Mutations in a helical minibinder against a gammaproteobacterial DNA-binding protein

Target, a DNA-binding protein from Gammaproteobacteria: MIKERVITIIKHSGMKNPELEAQTGIGRYTWQNIRNKPERELKTEEIEAVVKLYPHYALWIASGEIAPEIGQTSPEYDEVNSKLDSRAEG

Starting design, a minibinder of 68 residues: MSGREMKKMILRGMARRLRRKTERKVRMLKRMAKKETSKKDRRSEEIFIAILERIIEWLKNKEAELAQ

Predicted complex (target, then binder):
């Protein structure tokens, strides 16, 4: 589910709600409600904010699939592999 | 053909197949959204479409990168 994957990104990033507010413009209490209320559905602007912050997770957010070979990953993949090699410049 | 060129060709094919799959899903969702009478359900469909359209653009750019 898209919301569960967005929450996973937020948790894995380690960003606190004030940092999320600073990075997205979406209020810190909104992020608290998103994390804590299973029935709270994400709004378009909230999902797009996360996709904008993490464009390389967009496939995973939408589908649960990754394609690391072409640069579409997940938080777990990046955590394990982000320090092994810098693929920075293309 | 070099291994590097073969790798690029394989990756470009992967990106193209994923893009085509995503475009097909977007077309299906747009048809569903046009027929949807519930405002809440239409909004959910439009959200999903927006994410998928960003993925399509990302994949188009990746395909172009892998072409050259």

The site on the target comprised the helical residues Ile2, Thr44, Ile47, Glu48, Val51, Lys52, Pro55, His56, Ala58, Leu59, Ile61, Ala62, Glu69 and Ile70, and the loop residues Glu41, Leu42, Lys43, Gly71 and Gln72. All structures and binding effects were computed rather than measured, and may be mistaken. Each variant carried one mutation and was compared with its parent, the working design, meaning the best design up to that point.

Variant 1. Relative to the starting design, I47L in the binder's second helix weakened the predicted association with the target. Leucine kept the size and hydrophobicity of isoleucine but moved the branch in the side chain. Neither design could be placed reliably on the target, so no contact explained the difference. The binder kept Ile47.

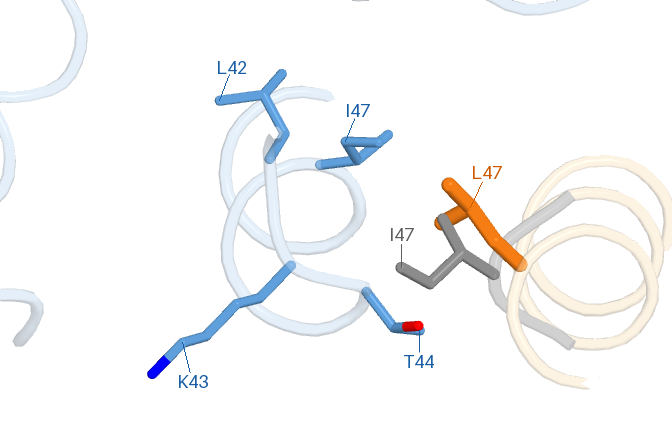
I47L, with the old side chain in gray, the new one in orange, and target Leu42, Lys43, Thr44 and Ile47 in blue. These views use one predicted model apiece and draw its polar contacts as dashes; the discussion ignores those that don't recur across predictions.

Variant 2. When the binder took on I47Q, its predicted engagement with the target was roughly preserved. The parent's placement was uncertain, whereas Gln47 was modelled against target Thr44 and Ile47, with hydrogen bonds to Thr44 and the Leu42 backbone. These contacts brought no clear advantage, and the mutation was not kept.

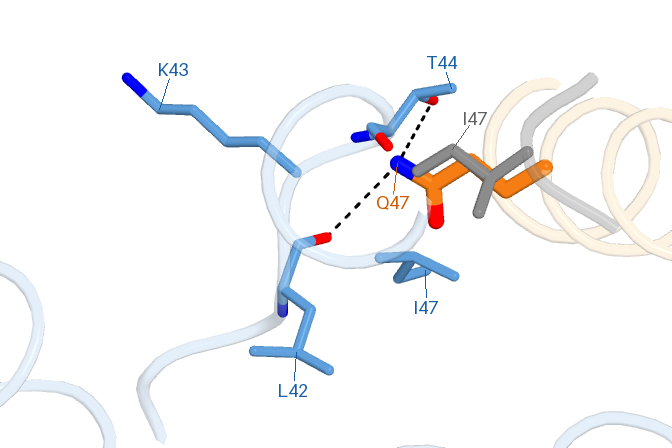
I47Q beside target Leu42, Lys43, Thr44 and Ile47.

Variant 3. For K62A, late in the second helix, predicted affinity declined from that of the working design. The mutation removed a long, positively charged side chain. With no dependable binding geometry before or after, the cause remained open, and the binder retained Lys62.

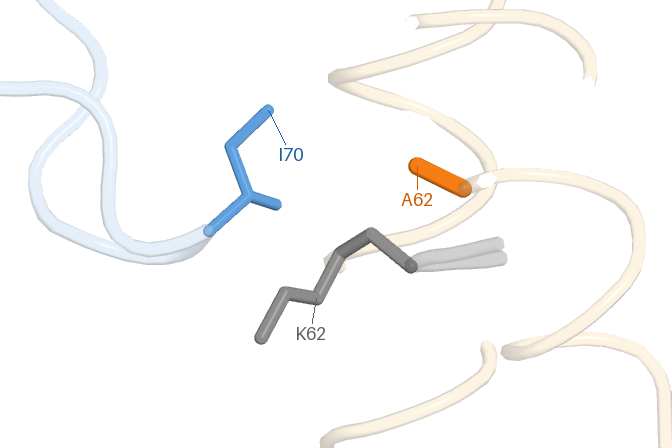
K62A shown with target Ile70.

Variant 4. The computed consequence of I47M for complex formation was a loss. Methionine offered a longer, more flexible nonpolar side chain, but the binder's position stayed unresolved and contacts could not be compared. The starting sequence remained the working design.

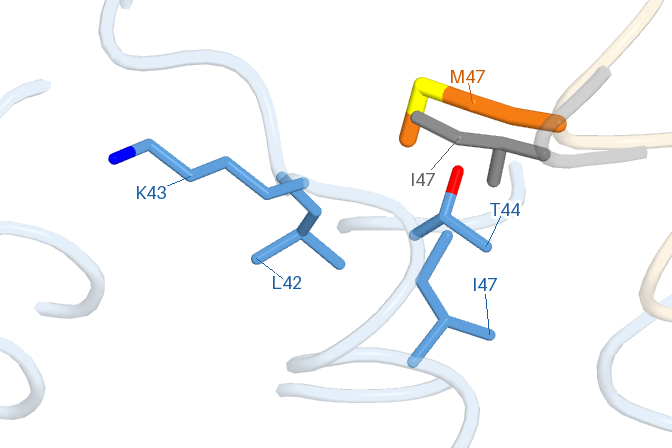
I47M with target Leu42, Lys43, Thr44 and Ile47.

Variant 5. Of the working design and the F48L variant, the better predicted binder was the variant, by a wide margin. The previously uncertain complex now had a defined arrangement, in which Leu48 of the second helix rested on target Ala62. The aromatic ring may have been too bulky to let the helix settle there, whereas leucine supplied a smaller hydrophobic surface. F48L was carried forward.

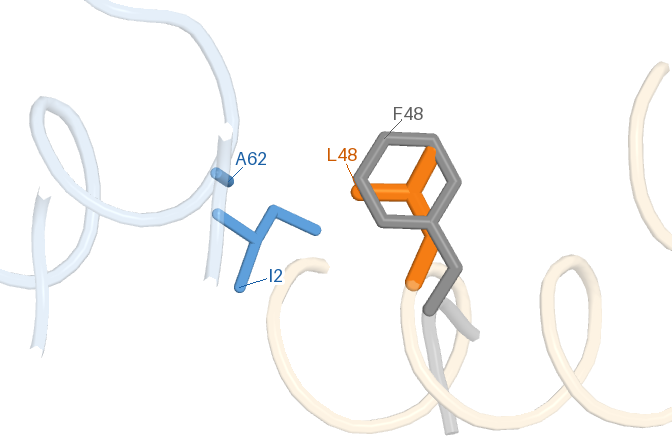
F48L with target Ile2 and Ala62.

Variant 6. Relative to the working design, R54I in the second helix strengthened the modelled association. Arg54 had formed a salt bridge with target Glu48 and lain against target Val51; Ile54 kept only the Val51 contact. A compact nonpolar partner for that valine was apparently worth more than the charge pair. R54I joined the working design.

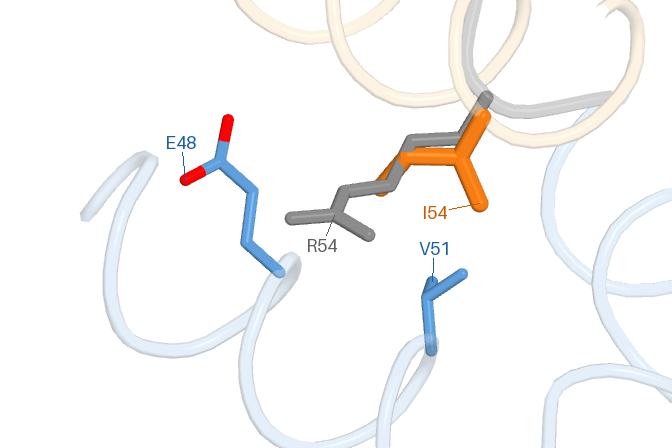
R54I with target Glu48 and Val51.

Variant 7. With L18V in the first helix, the binder's predicted engagement was severely impaired. Leu18 had only grazed target Leu59 and Ile70. Val18 packed against target Leu59, and binder Lys21 gained a salt bridge to target Glu65, but binder Trp58 lost contact with target Pro55. The shorter side chain, which also favors helices less, may have altered how the binder sat. Leu18 was retained.

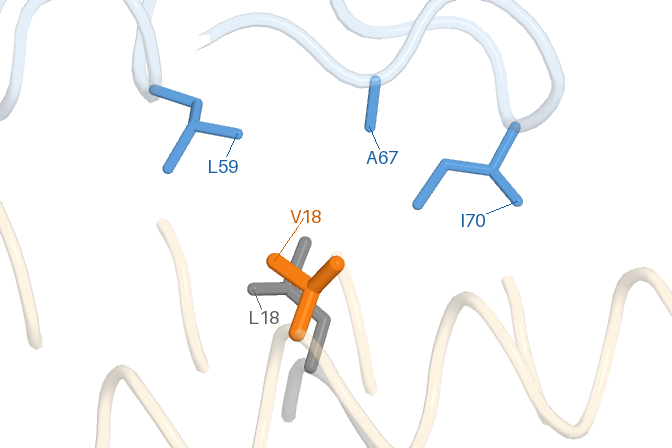
L18V with target Leu59, Ala67 and Ile70.

Variant 8. For K62S, computed affinity fell far below that of the working design. Lysine and serine both made only marginal contact with target Ile70, so the contacts did not account for the drop. Because alanine had also fared worse here, the length or charge of lysine may have mattered. The mutation was discarded.

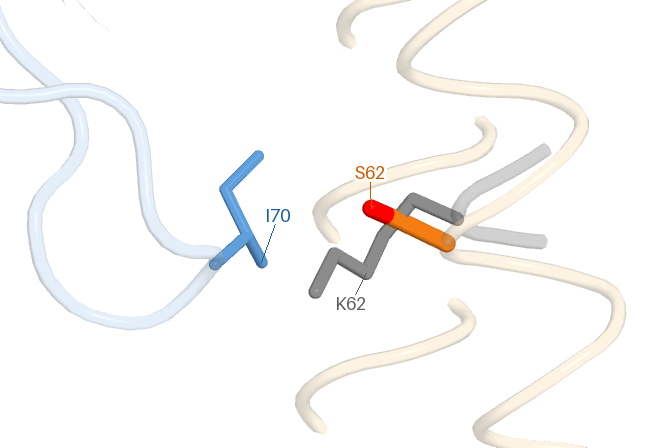
K62S shown with target Ile70.

Variant 9. The predicted effect of L59E on complex formation was a large loss. Binder Leu59, in the second helix, had merely brushed target Ile70, yet with glutamate the binder could no longer be placed with confidence. A charge may have been poorly tolerated near this nonpolar surface, or the leucine may have supported the binder's own fold. The leucine stayed.

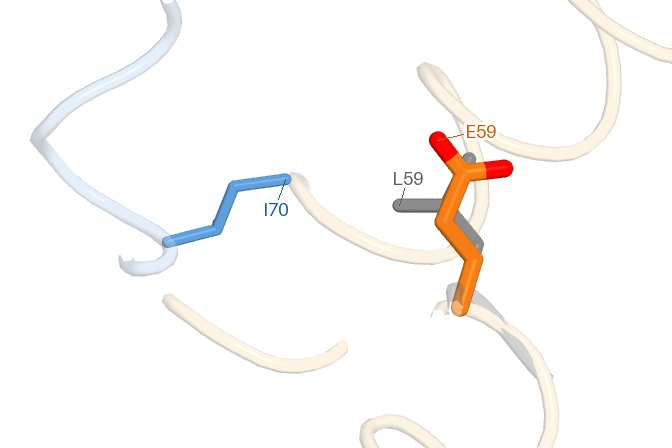
L59E shown with target Ile70.

Variant 10. Between the working design and the I47Y variant, the predictions strongly favored the working design. Binder Ile47 had lain against target Thr44 and Ile47. Tyrosine kept the latter contact, gave up Thr44, reached target Leu42 and Lys43, and hydrogen-bonded to the Leu42 backbone. As with glutamine, that bond brought no net benefit, and the large ring possibly fitted less well than isoleucine. I47Y was not adopted.

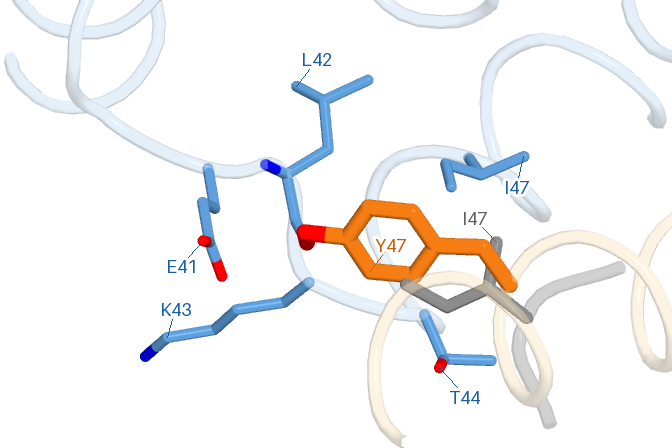
I47Y with target Glu41, Leu42, Lys43, Thr44 and Ile47.

Variant 11. Relative to the working design, L11K in the first helix did not appreciably alter the predicted association. Leu11 had contacted target Glu69 and Ile70, while Lys11 contacted only Glu69. A positive charge near the glutamate may have offset the lost hydrophobic contact, although no salt bridge appeared. The working design kept Leu11.

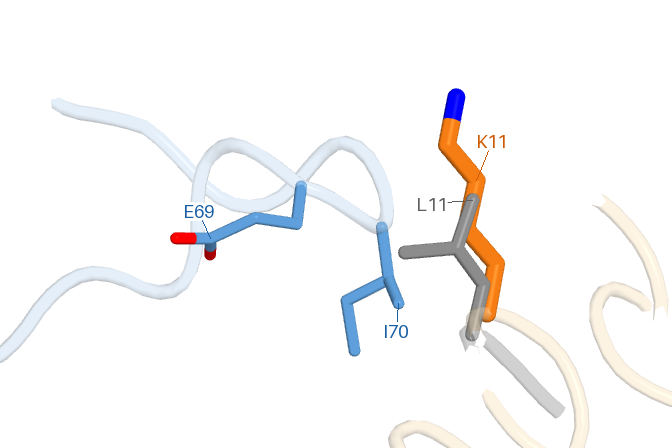
L11K with target Glu69 and Ile70.

Variant 12. When the second helix took on L52V, modelled engagement with the target was impaired. Leu52 had just reached target Ala62, and the shorter valine made no consistent contact with the target. Loss of that reach, or valine's lower helix propensity, could have been responsible. Leu52 was kept.

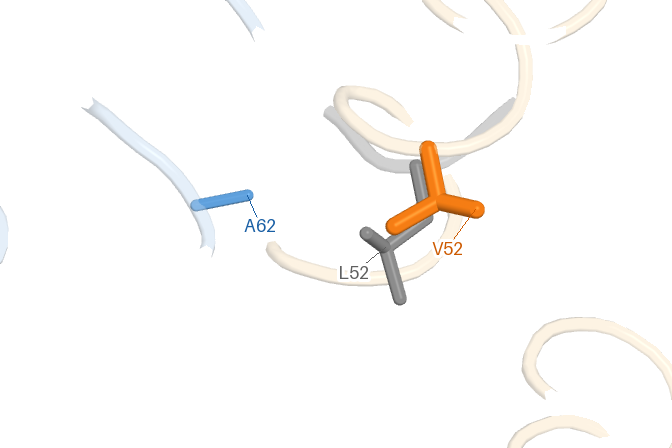
L52V shown with target Ala62.

Variant 13. For K40R, early in the second helix, predicted affinity showed no real departure from the working design. Lysine and arginine each formed a salt bridge with target Glu41, suggesting that either positive group could serve at this loop. Lys40 remained.

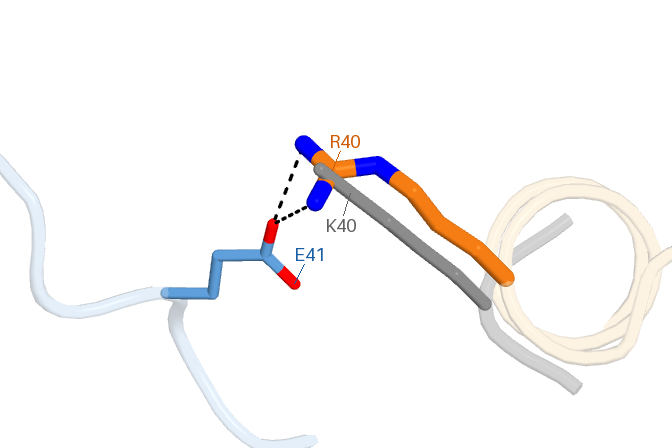
K40R shown with target Glu41.

Variant 14. The consequence of L18Q for complex formation was a predicted loss. Gln18 packed against target Leu59, replacing leucine's light contacts with that residue and Ile70, and the salt bridge from binder Lys21 to target Glu65 appeared again. However, binder Leu11 lost its packing with target Ile70, as did binder Ile47 with target Ile47. The added charge pair seemingly did not repay the lost hydrophobic contacts, and L18Q was set aside.

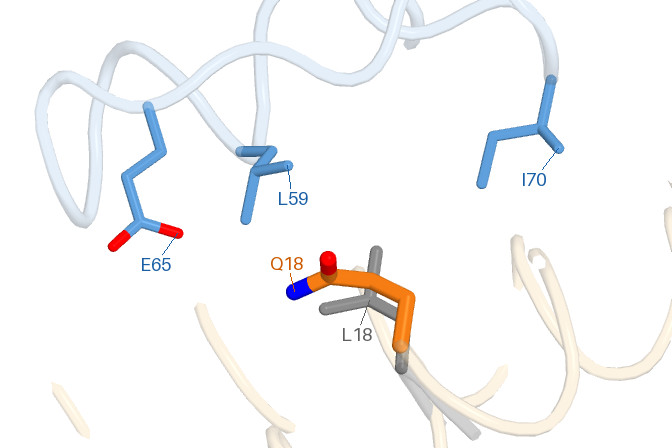
L18Q with target Leu59, Glu65 and Ile70.

Variant 15. Of the working design and the L18F variant, the working design was by far the better predicted binder. Phe18 packed against target Leu59 and Ile70, which leucine had only skimmed. Meanwhile, binder Leu11 and Ala15 lost contact with target Ile70, and binder Ile51 with target Ile2. Like valine and glutamine, phenylalanine thus gained local contact while packing was lost elsewhere, suggesting that leucine best allowed both helices to sit on the target. Leu18 stayed.

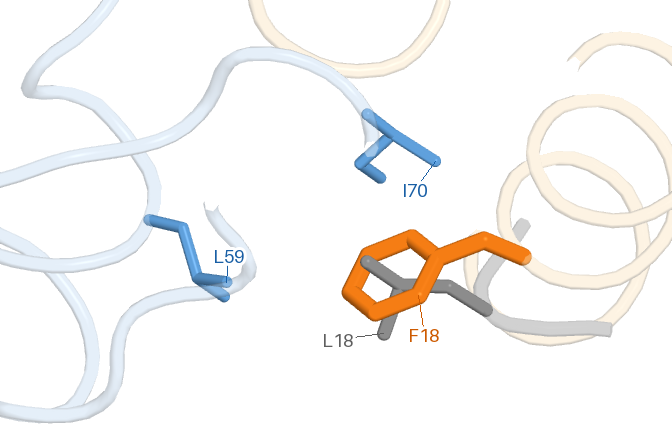
L18F with target Leu59 and Ile70.

Variant 16. Relative to the working design, I55W in the second helix greatly weakened the computed association. Ile55 had rested on target Ala58 and Leu59, whereas the tryptophan variant had no reliable placement. The indole ring was probably too large for this central part of the interface. The mutation was not carried forward.

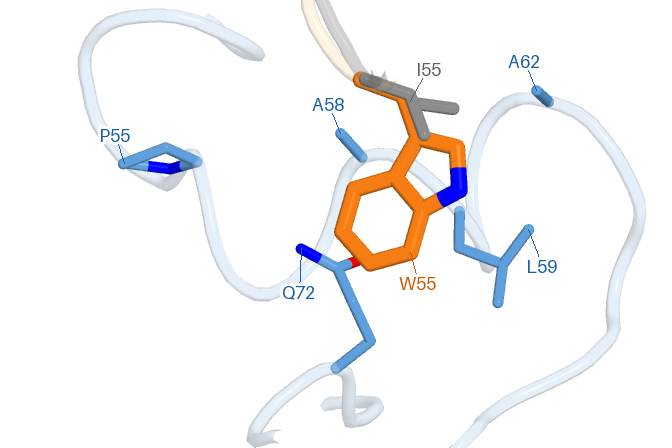
I55W, laid onto the earlier design's pose, with target Pro55, Ala58, Leu59, Ala62 and Gln72.

Variant 17. When the binder took on I55L, its predicted engagement was enhanced. Leu55 kept the contacts with target Ala58 and Leu59 and added Gln72. Nearby, binder Ile51, Leu52 and Ile54 gained packing against target Ala58, Ala62 and Lys52, respectively. Moving the branch away from the backbone without adding volume appeared to let the helix lie more snugly. I55L entered the working design.

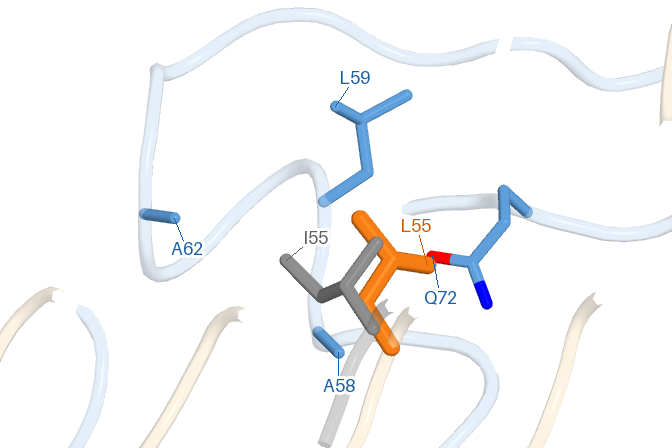
I55L with target Ala58, Leu59, Ala62 and Gln72.

Variant 18. W58F, in the second helix, made essentially no difference to predicted complex formation. Both rings lay against target Pro55, His56, Gly71 and Gln72. Binder Ile54 exchanged target Lys52 for Pro55, while binder Ala50 and Leu52 lost their packing with target Glu48 and Ala62, respectively. The smaller ring seemed sufficient but offered no advantage, and Trp58 was retained.

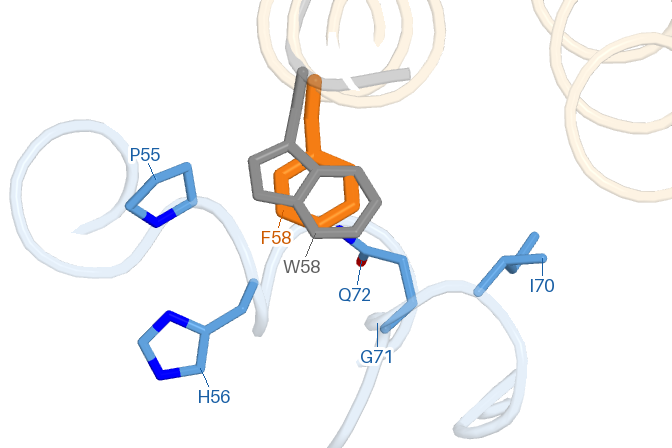
W58F with target Pro55, His56, Ile70, Gly71 and Gln72.

The best design overall combined F48L, R54I and I55L. It had a confidently modelled interface and was predicted to bind far better than the starting design.

Final design: MSGREMKKMILRGMARRLRRKTERKVRMLKRMAKKETSKKDRRSEEILIAILEILIEWLKNKEAELAQ

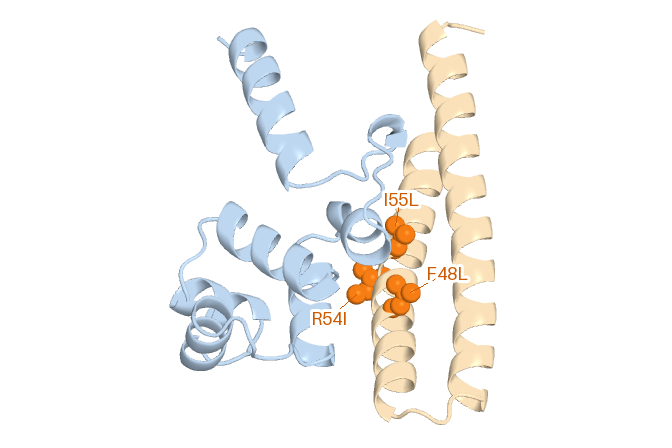
The final complex, with the target in pale blue, the binder in pale orange, and side chains that differ from the start as orange spheres.

The predictions favored a binder that laid a mostly aliphatic helical face across the target's nonpolar surface. Binder Ile51, which was not varied, lay at its center against target Ile2, Ile47, Val51, Ala58 and Ala62. Around it, the preferred binder residues were leucines at 48 and 52 against target Ala62, leucine at 55 against target Ala58, Leu59 and Gln72, isoleucine at 54 against target Val51 and Lys52, and isoleucine at 47 against target Thr44 and Ile47. Either tryptophan or phenylalanine at 58 covered the patch around target Pro55 and His56, and either lysine or arginine at 40 paired with target Glu41. Binder Arg43 added a hydrogen bond to the target's Leu42 backbone.

On the first helix, binder Leu11, Met14 and Ala15 covered target Glu69 and Ile70, with lysine tolerated at 11. The predictions also favored keeping binder Leu18, Leu59 and Lys62, so slight contact with the target did not mark a position as free to change. They disfavored the aromatic side chains tried at 18, 47, 48 and 55, valine at 18 and 52, glutamate at 59, and small residues at 62. Overall, they favored hydrophobic side chains of fitting size and shape over added hydrogen bonds or salt bridges that came at the expense of packing.